The target is an MSS4-like guanine nucleotide exchange factor from the scabies mite, Sarcoptes scabiei, and the sequence used may be just one domain of it. Its binding site is a patch of loops that mixes hydrophobic side chains with charges of both signs. The binder is a 112-residue nanobody, numbered sequentially rather than by an antibody scheme. All structures and outcomes here are computed, not measured, and real binding may differ.

Target sequence: MAEPEEICEDPPLKFEVNDAGKNAINVYCKIPGCKSLVFLADCALLEQYERVLPIDKTETLVKRFWRIDNMYQFENVSFTQEADTKDGKIKYLACCDCEYGPIGFQDLDTKICYVACDRVCYADCSSR

Starting nanobody: EVQLVESGGGLVQAGGSLRLSCVASGIDISNDLLAWYRQPPGNERDWVATIIGERTYYADSVKGRFTVSRDNAKNTLYLQMNSLEPEDTATYYCWDDAYNIWGQGTLVTVSS

Here is the predicted structure of the unmutated complex.
């Protein structure tokens, strides 16, 4: 058997930030067929912030988040189960329409919300 | 080179079953959102099914008849299609969200 090819380039980034360091376009649920708007353009700051965040039963290191200081800037998000982590108590976030999640978390001490950049979609549902 | 290649399409009688495969090369699809779409003749491309992690999502028109699955060891996405109807006739495409790449498609024709 030939040596396996080195697995792949990283995928291209699917988002841009505006001059204020915020999301340049609207952010939607990751799931095709779900048209849920998570937050509008110009709402969240991009942060390099490393945190382990589960998906199903697998814990995954996430390195980039959209930071939202005011939870009322969300359009369609559910705050779900709490968790005690080494970095404090959090509440996980999910899409309120299709329940896909966790897409991020809220720090229960600061109330700051973080949405994983790779767990959301940056095109409207009609273009998918 | 990065590509997705569909196979398993063909002619099948109404009520029959087919299993489509989508083999990825040049990328690892294990953690990607993957989807099946279909384009009926002369019509727009429609979303069919999505898999991400262990979760699956289906268009209403195919719920209960189609099952999407993935074999990460084979770097392959599958679509099991049961109880096929003539309106399922279409070219079926697989899609990887992370890389925004499509396969070339495989034709499924369901005869009455």
């Amino acid at each position: 058997m030939a040596e396996p090819e080195e697995i792949c380039e990283d995928p291209p980034l699917k988002f841009e930030v505006n001059d204020a360091g915020k999301n340049a376009i609207n952010v939607y649920c990751k799931i095709p067929g779900c048209k849920s708007l998570v937050f509008l353009a110009d709402c969240a700051l991009l942060e390099q912030y490393e945190r382990v965040l589960p998906i199903d039963k697998t814990e995954t290191l996430v390195k980039r988040f959209w930071r939202i200081d005011n939870m009322y800037q969300f359009e369609n998000v559910s705050f779900t189960q709490e968790a005690d982590t080494k970095d404090g108590k959090i509440k996980y976030l999910a899409c309120c329409d299709c329940e896909y999640g966790p897409i991020g978390f809220q720090d229960l001490d600061t109330k700051i919300c973080y949405v994983a950049c790779d767990r959301v979609c940056y095109a409207d549902c009609s273009s998918r | 080179e990065v590509q997705l290649v569909e196979s398993g399409g063909g002619l099948v009688q109404a009520g029959g079953s087919l299993r489509l495969s989508c083999v990825a090369s040049g990328i690892d699809i294990s953690n990607d959102l993957l989807a099946w779409y279909r384009q009926p003749p002369g019509n727009e491309r429609d979303w069919v099914a999505t898999i991400i992690g262990e979760r699956t999502y289906y268009a209403d028109s195919v719920k209960g008849r189609f099952t999407v699955s993935r074999d990460n060891a084979k770097n392959t996405l599958y679509l099991q299609m049961n109880s096929l109807e003539p309106e399922d006739t279409a070219t079926y495409y697989c899609w990887d969200d992370a890389y925004n790449i499509w396969g070339q498609g495989t034709l499924v024709t369901v005869s009455s």

At the start, the nanobody's Leu33 (CDR1), Trp47 (framework) and Thr50 (CDR2) gather around the target's Pro32. Further along CDR2, Ile52 rests on the target's Ile55 and Tyr100, Arg55 pairs with its Asp56, and Tyr57 lies against its Ile31. In CDR3, Asp97 forms salt bridges with the target's Lys14 and Lys30. Each variant is built on, and compared with, the best design so far, called the baseline.

Assuming the binder acquires I52M and Y57W, the complex is predicted to be more stable. Trp57 keeps the tyrosine's contact with the target's Ile31, adds Cys98 and Tyr100, and hydrogen-bonds to the Cys98 backbone. Met52 holds on to the target's Ile55 but lets go of Tyr100, and a shift in pose separates the binder's Arg55 from the target's Asp56. The broader ring may explain the gain, though the replacements are not tested apart. Both enter the baseline.

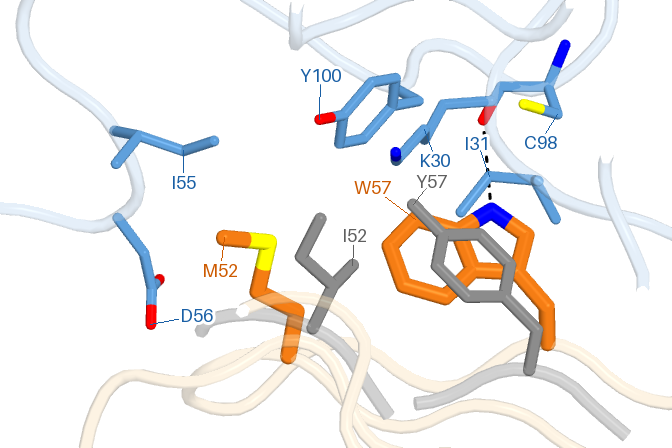
Y57W and I52M near the target's Ile31, Ile55, Cys98 and Tyr100, with old side chains in gray, new ones in orange and target residues in blue. In every panel, a dashed line is a polar contact in that particular model; only those that persist from model to model count as bonds in the text.

The R55D, W57I variant is expected to lose a great deal of strength against the baseline. Arg55 had been hydrogen-bonding to the backbone of the target's Cys98 and Glu99, next to Trp57's contacts. The variant has no reliable modelled position, but an aspartate near the target's Glu99 could well be repelled.

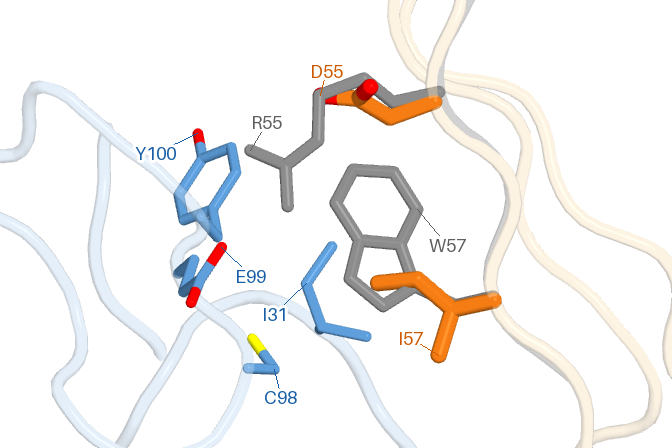
W57I and R55D laid onto the earlier pose, by the target's Ile31, Cys98, Glu99 and Tyr100.

Next come L33I, M52Y and R55K, a set that outperforms the baseline in the prediction. Ile33 and Tyr52 each press against both Ile31 and Tyr100 of the target, where Leu33 reached only Tyr100 and Met52 only Ile55. Lys55 keeps a hydrogen bond to the target's Cys98 backbone and adds a salt bridge with Glu99. A shared hydrophobic cluster with a charge pair at its edge plausibly suits these loops, and all three replacements carry forward.

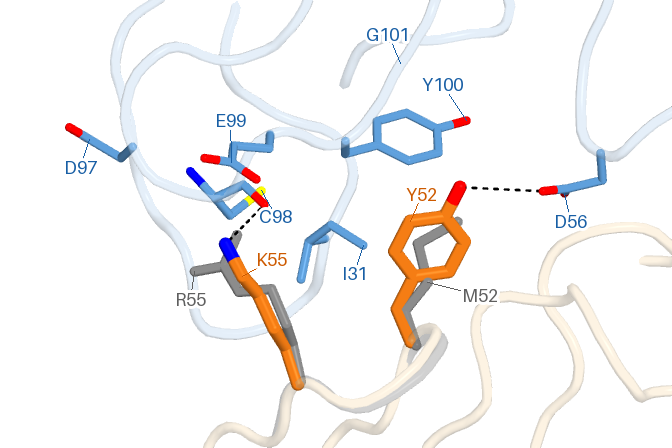
R55K and M52Y, with the old binder laid onto the new pose, near the target's Ile31, Glu99 and Tyr100.

If you make I33L and Y52N, predicted binding goes down. Leu33 keeps the target's Tyr100 but loses Ile31, while the small, polar Asn52 only grazes the surface that tyrosine covered. The binder's Thr50 also slips off the target's Pro32, so the new cluster seems to loosen.

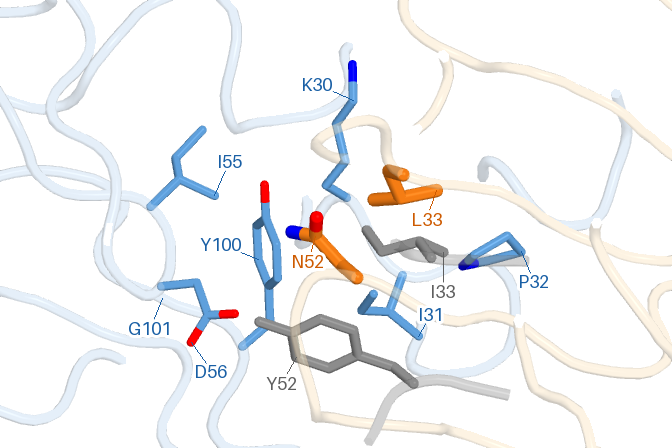
I33L and Y52N beside the target's Ile31, Pro32 and Tyr100.

According to the structural model, Y52L, W57M and D97I sharply decrease binding. Leu52 trades the target's Ile31 and Tyr100 for Cys98, and Met57 retains only Gly33 of the tryptophan's partners. Ile97 touches the target's Pro32 but cannot form the aspartate's salt bridge with Lys30. Any of these losses could contribute.

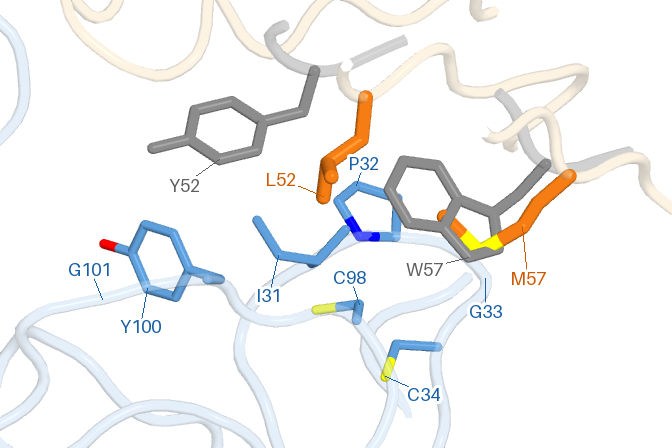
W57M and Y52L among the target's Ile31, Gly33, Cys98 and Tyr100.

With I33L, Y52D and D97S in the binder, the modelled complex is far less stable, and no dependable pose emerges. The replacements put a charge where Tyr52 met the target's Ile31 and Tyr100, and remove the charge that paired with its Lys30. Both look costly on chemical grounds.

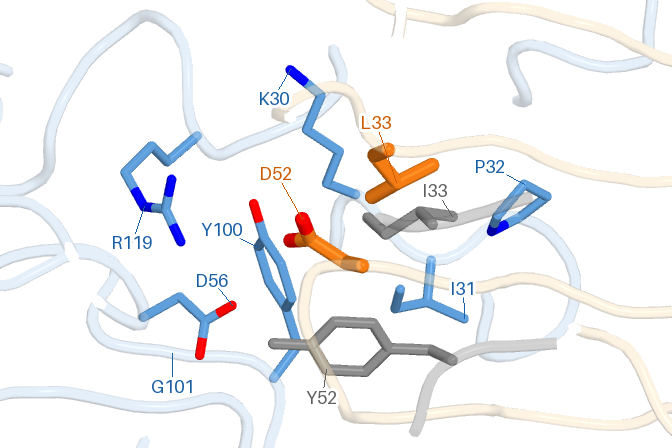
I33L and Y52D near the target's Lys30, Ile31 and Tyr100.

The interaction made by the T50M, D97E variant is predicted to be much weaker than the baseline's, and its placement is uncertain. Thr50 sat against the target's Pro32 and hydrogen-bonded to its backbone, which a methionine side chain is poorly equipped to do. Glu97 keeps the charge that faced the target's Lys30 but carries it further out. Either could upset a close fit.

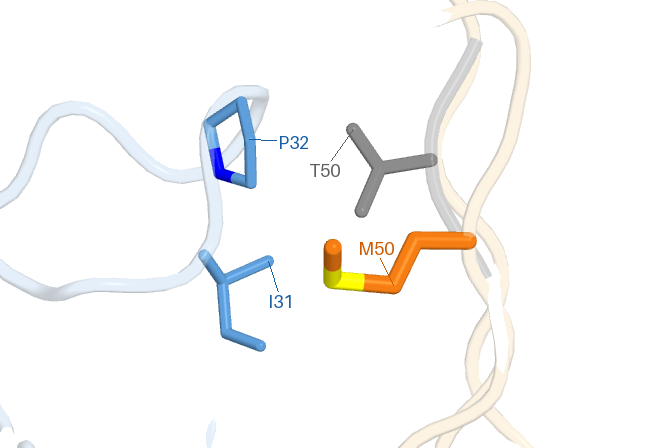
T50M next to the target's Ile31 and Pro32.

The set I33L, Y52Q and N100R underperforms the baseline in the model. Leu33 keeps both hydrophobic partners this time, but Gln52 merely brushes the target's Tyr100, and Thr50 loses the target's Pro32. In CDR3, Arg100 forms salt bridges with the target's Asp56 and Asp118, although it also approaches the like-charged Arg119. The new pairs apparently do not make up for the lost packing.

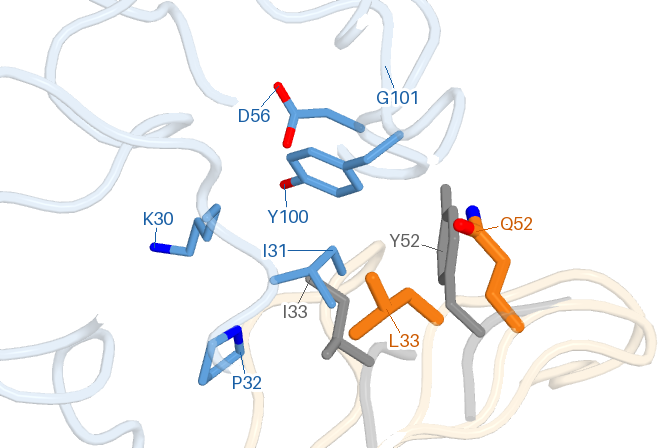
I33L and Y52Q by the target's Ile31, Pro32 and Tyr100.

Make N31Q and W57F, and predicted binding stays about where it is. Phe57 covers the target's Ile31, Gly33 and Cys98 as tryptophan did, and adds Cys34. Gln31 leaves the target's Asp56 and only skims Lys57. Elsewhere, the binder's Lys55 loses its salt bridge while its Asp32 gains one, so the changes may cancel. The baseline is kept.

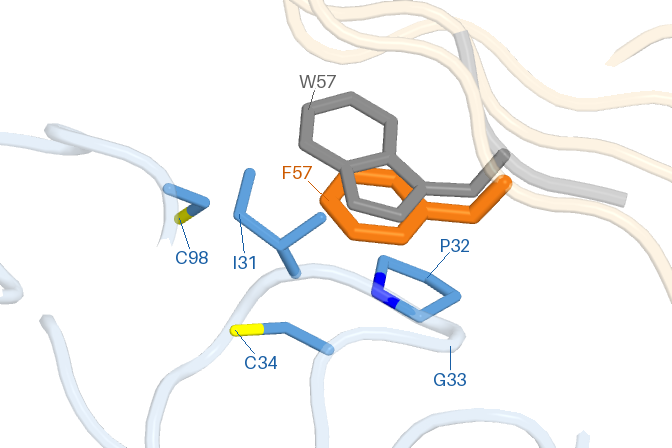
W57F against the target's Ile31, Gly33, Cys34 and Cys98.

In the structural model, N31D and W57A decrease binding. Asp31 finds no lasting partner where asparagine touched the target's Asp56. Ala57 gives up the target's Ile31 and Cys98 and scarcely reaches Pro32 and Gly33, which suggests that a methyl group is too small for this spot.

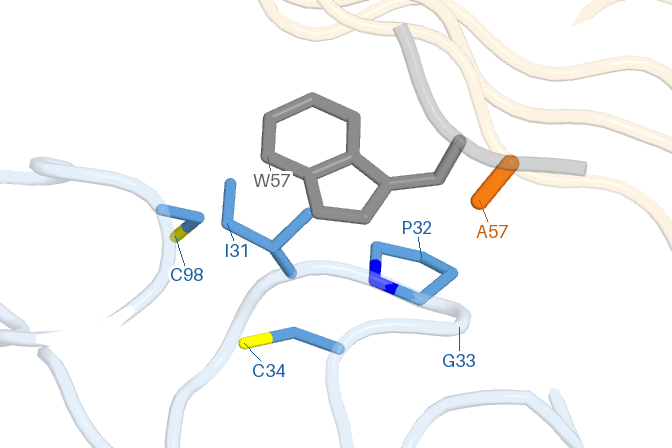
W57A facing the target's Ile31, Pro32, Gly33 and Cys98.

Should the binder acquire N31S, Y52Q and D97G, the complex is expected to be much less stable. Ser31 loses the target's Asp56, and Gln52 keeps its Tyr100 but not its Ile31. Gly97 has no side chain to pair with the target's Lys30, so packing and charge pairing probably suffer together.

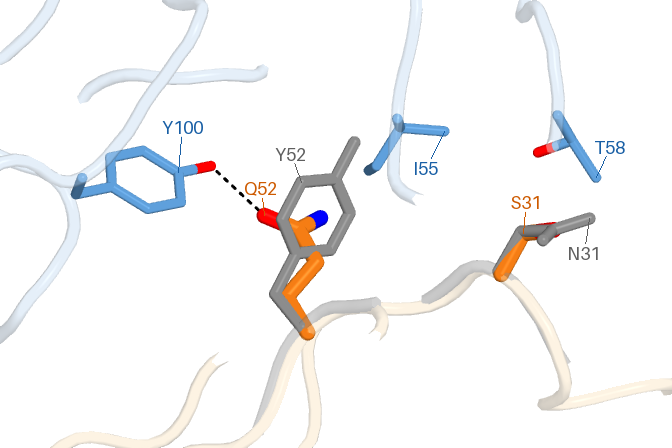
Y52Q and N31S, with the old binder laid onto the new pose, near the target's Ile55, Thr58 and Tyr100.

The Y52V, N100Q variant loses predicted strength against the baseline. Neither new side chain keeps a steady contact, and the pose moves enough to part the binder's Lys55 from the target's Cys98 and Glu99. Asn100 had only a faint contact with the target's Arg128 to lose, so the likelier cause is that valine cannot span the space Tyr52 filled.

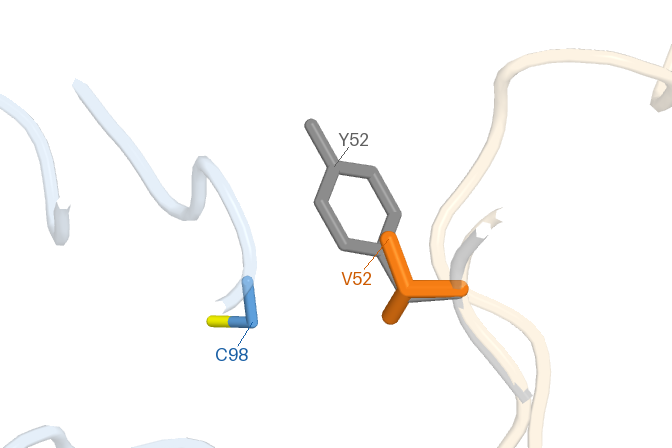
Y52V, with the old binder laid onto the new pose, near the target's Cys98.

The pair I33Y and D97Y falls far short of the baseline in the prediction. Tyr33 keeps the isoleucine's partners and adds hydrogen bonds to the backbone of the target's Cys98 and Tyr100, while Tyr97 touches its Lys30, Ile31 and Tyr100. However, the Lys30 salt bridge is gone, and the binder's Thr50 and Tyr52 lose packing on the target's Pro32 and Ile31, respectively. The added rings may displace more useful contacts than they make.

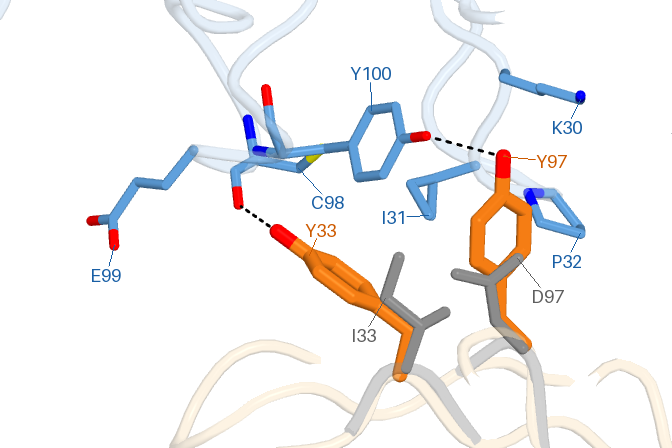
I33Y and D97Y, with the old binder laid onto the new pose, by the target's Lys30, Ile31, Cys98 and Tyr100.

If you make K55R and D97L, modelled binding goes down. Arg55 hydrogen-bonds to the backbone of the target's Asp97 and Cys98 but lacks lysine's salt bridge with Glu99. Leu97 leaves the target's Lys30 for its Tyr100. Two charge pairs are thus exchanged for other contacts, seemingly a poor trade.

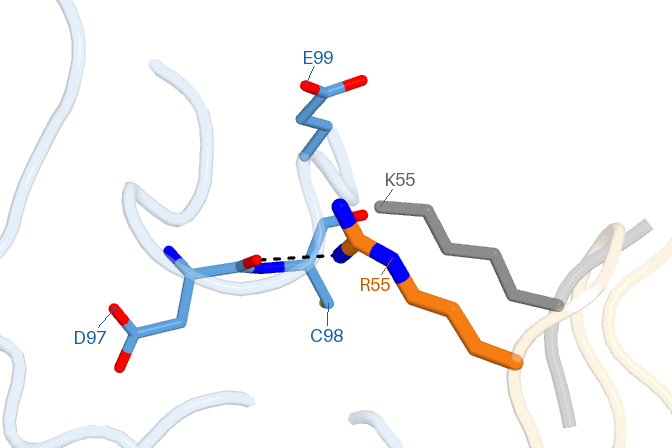
K55R beside the target's Asp97, Cys98 and Glu99.

According to the model, I33S and K55D greatly decrease binding, leaving no trustworthy pose. Serine offers little to the target's Ile31 and Tyr100, which isoleucine covered, and aspartate reverses the charge facing its Glu99. Both variants with Asp55 have now fared very badly, consistent with repulsion, although each carries another replacement.

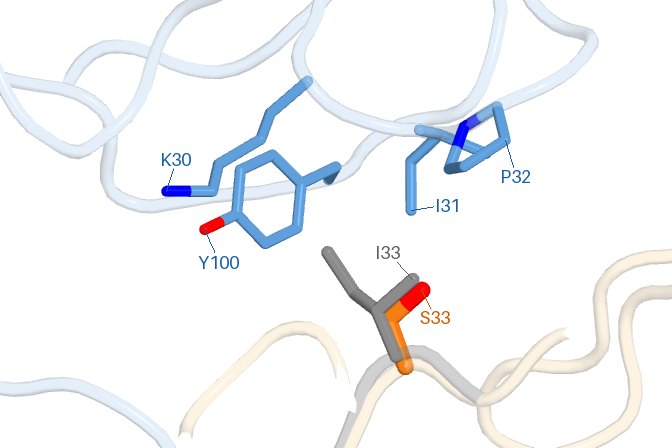
I33S laid onto the earlier pose, near the target's Lys30, Ile31, Pro32 and Tyr100.

Given Y52I, K55R and N100D, the complex is predicted to be less stable. Ile52 touches the target's Ile55 and Tyr100, as it did at the start, but both it and the binder's Ile33 lose the target's Ile31. Arg55 reaches the target's Asp56 and the Glu99 backbone without a salt bridge, and Asp100 makes no steady contact. Uncovering the target's Ile31 may again be part of the cost.

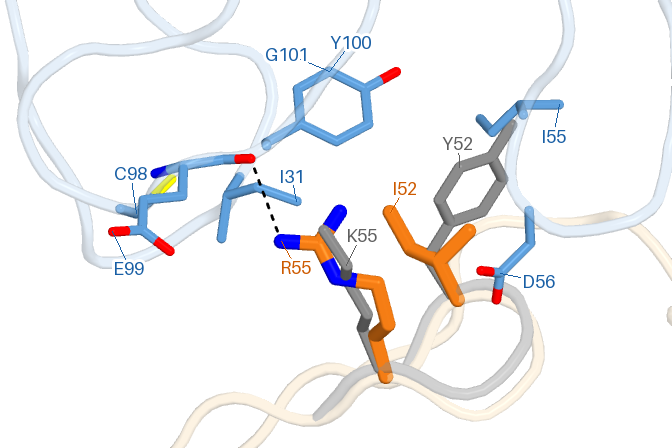
Y52I and K55R, with the old binder laid onto the new pose, among the target's Ile31, Ile55, Asp56, Glu99 and Tyr100.

The W57R, N100D variant gains predicted strength over the baseline. Arg57 gives up the target's Ile31 but lies along Cys34 and Cys98 and hydrogen-bonds to the Gly33 backbone, so its long chain seems able to stand in for a ring. Asp100 only grazes the target's Lys14 and Arg128, though its charge may suit them. As the pose shifts, the binder's Tyr52 takes over Lys55's hydrogen bond to the target's Cys98 backbone. Both replacements join the baseline.

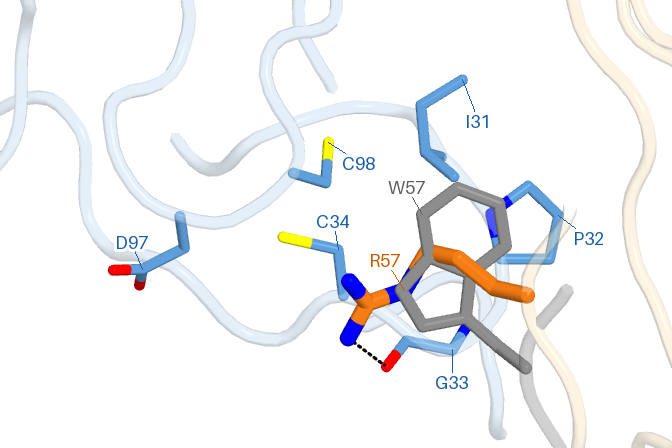
W57R along the target's Ile31, Gly33, Cys34 and Cys98.

The set N31D, D32N and R57L is computed to outperform this new baseline. Leu57 drops arginine's hydrogen bond and its contact with the target's Cys98, but regains Ile31 while touching Gly33 and Cys34. Asp31 rests against the target's Asp56 and Lys57, where asparagine only skimmed Thr58, and position 32 has no steady partner before or after. Better hydrophobic fit is one reading, but Asp31 may help too. All three are kept.

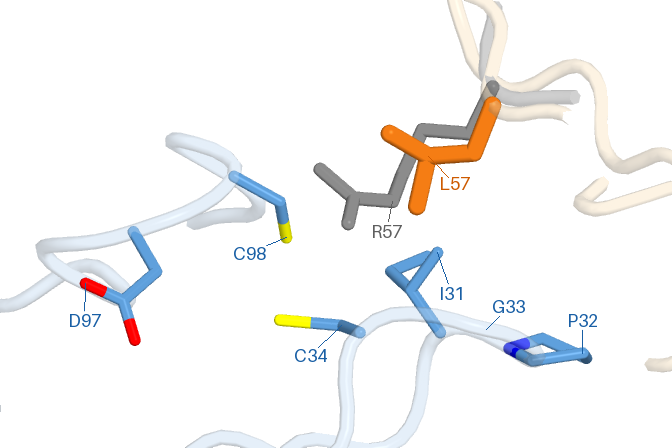
R57L against the target's Ile31, Gly33 and Cys34.

If you make L57A, D97R and D100R, predicted binding drops steeply and the pose becomes unreliable. Alanine removes most of the side chain that covered the target's Ile31, Gly33 and Cys34. Asp97 had been pairing with the target's Lys30 and Arg128, with Asp100 close to the latter, so two arginines probably bring repulsion where there was attraction.

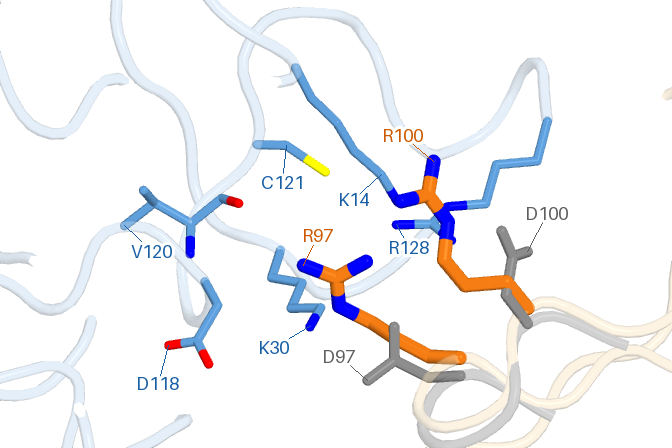
D97R and D100R laid onto the earlier pose, near the target's Lys14, Lys30 and Arg128.

The best design overall is the N31D, D32N, R57L variant, which is predicted to bind far better than the start and has a confidently modelled interface. Relative to the starting nanobody, it carries N31D, D32N, L33I, I52Y, R55K, Y57L and N100D.

Final nanobody: EVQLVESGGGLVQAGGSLRLSCVASGIDISDNILAWYRQPPGNERDWVATIYGEKTLYADSVKGRFTVSRDNAKNTLYLQMNSLEPEDTATYYCWDDAYDIWGQGTLVTVSS

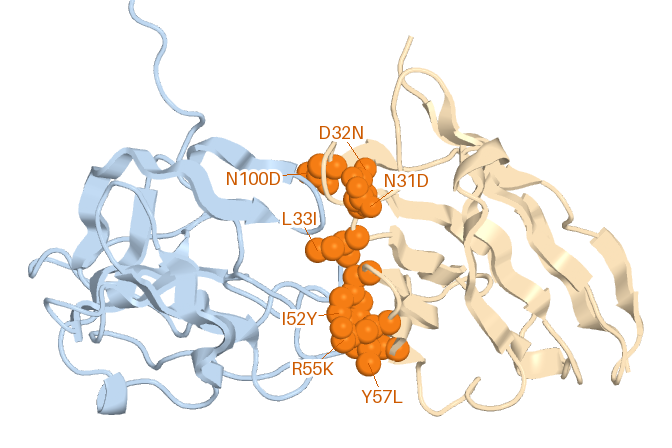
The whole final complex, with the target in pale blue, the binder in pale orange and side chains that differ from the start as orange spheres.

The predictions favor a binder that encloses the target's Ile31, Pro32 and Tyr100. Isoleucine at binder position 33 and tyrosine at 52 do much of this, and every variant that replaces Tyr52 fares worse. Thr50 adds packing and a hydrogen bond to the target's Pro32 backbone. Position 57 appears to need enough side chain to lie along the target's loop around Gly33: tryptophan, phenylalanine, arginine and leucine all feature in competitive designs, while alanine, isoleucine and methionine appear only in poorer ones. The unchanged Tyr37, Arg45, Trp47, Trp95 and Trp102 complete the interface, chiefly around the target's Pro32 and its tail from Cys125 to Arg128.

Around this core, the predictions favor lysine at binder position 55, beside the target's Glu99, and aspartate at 97, facing its Lys30 and Arg128. Every variant that replaces the binder's Asp97 loses ground, even with glutamate. Positions 31, 32 and 100 give less clear guidance. Because the replacements always come in groups, these preferences are inferences, but they argue against an acid at 55, positive charge at 97, small side chains at 33, 52 or 57, and added bulk that pushes Thr50 and Tyr52 off the target's Pro32 and Ile31.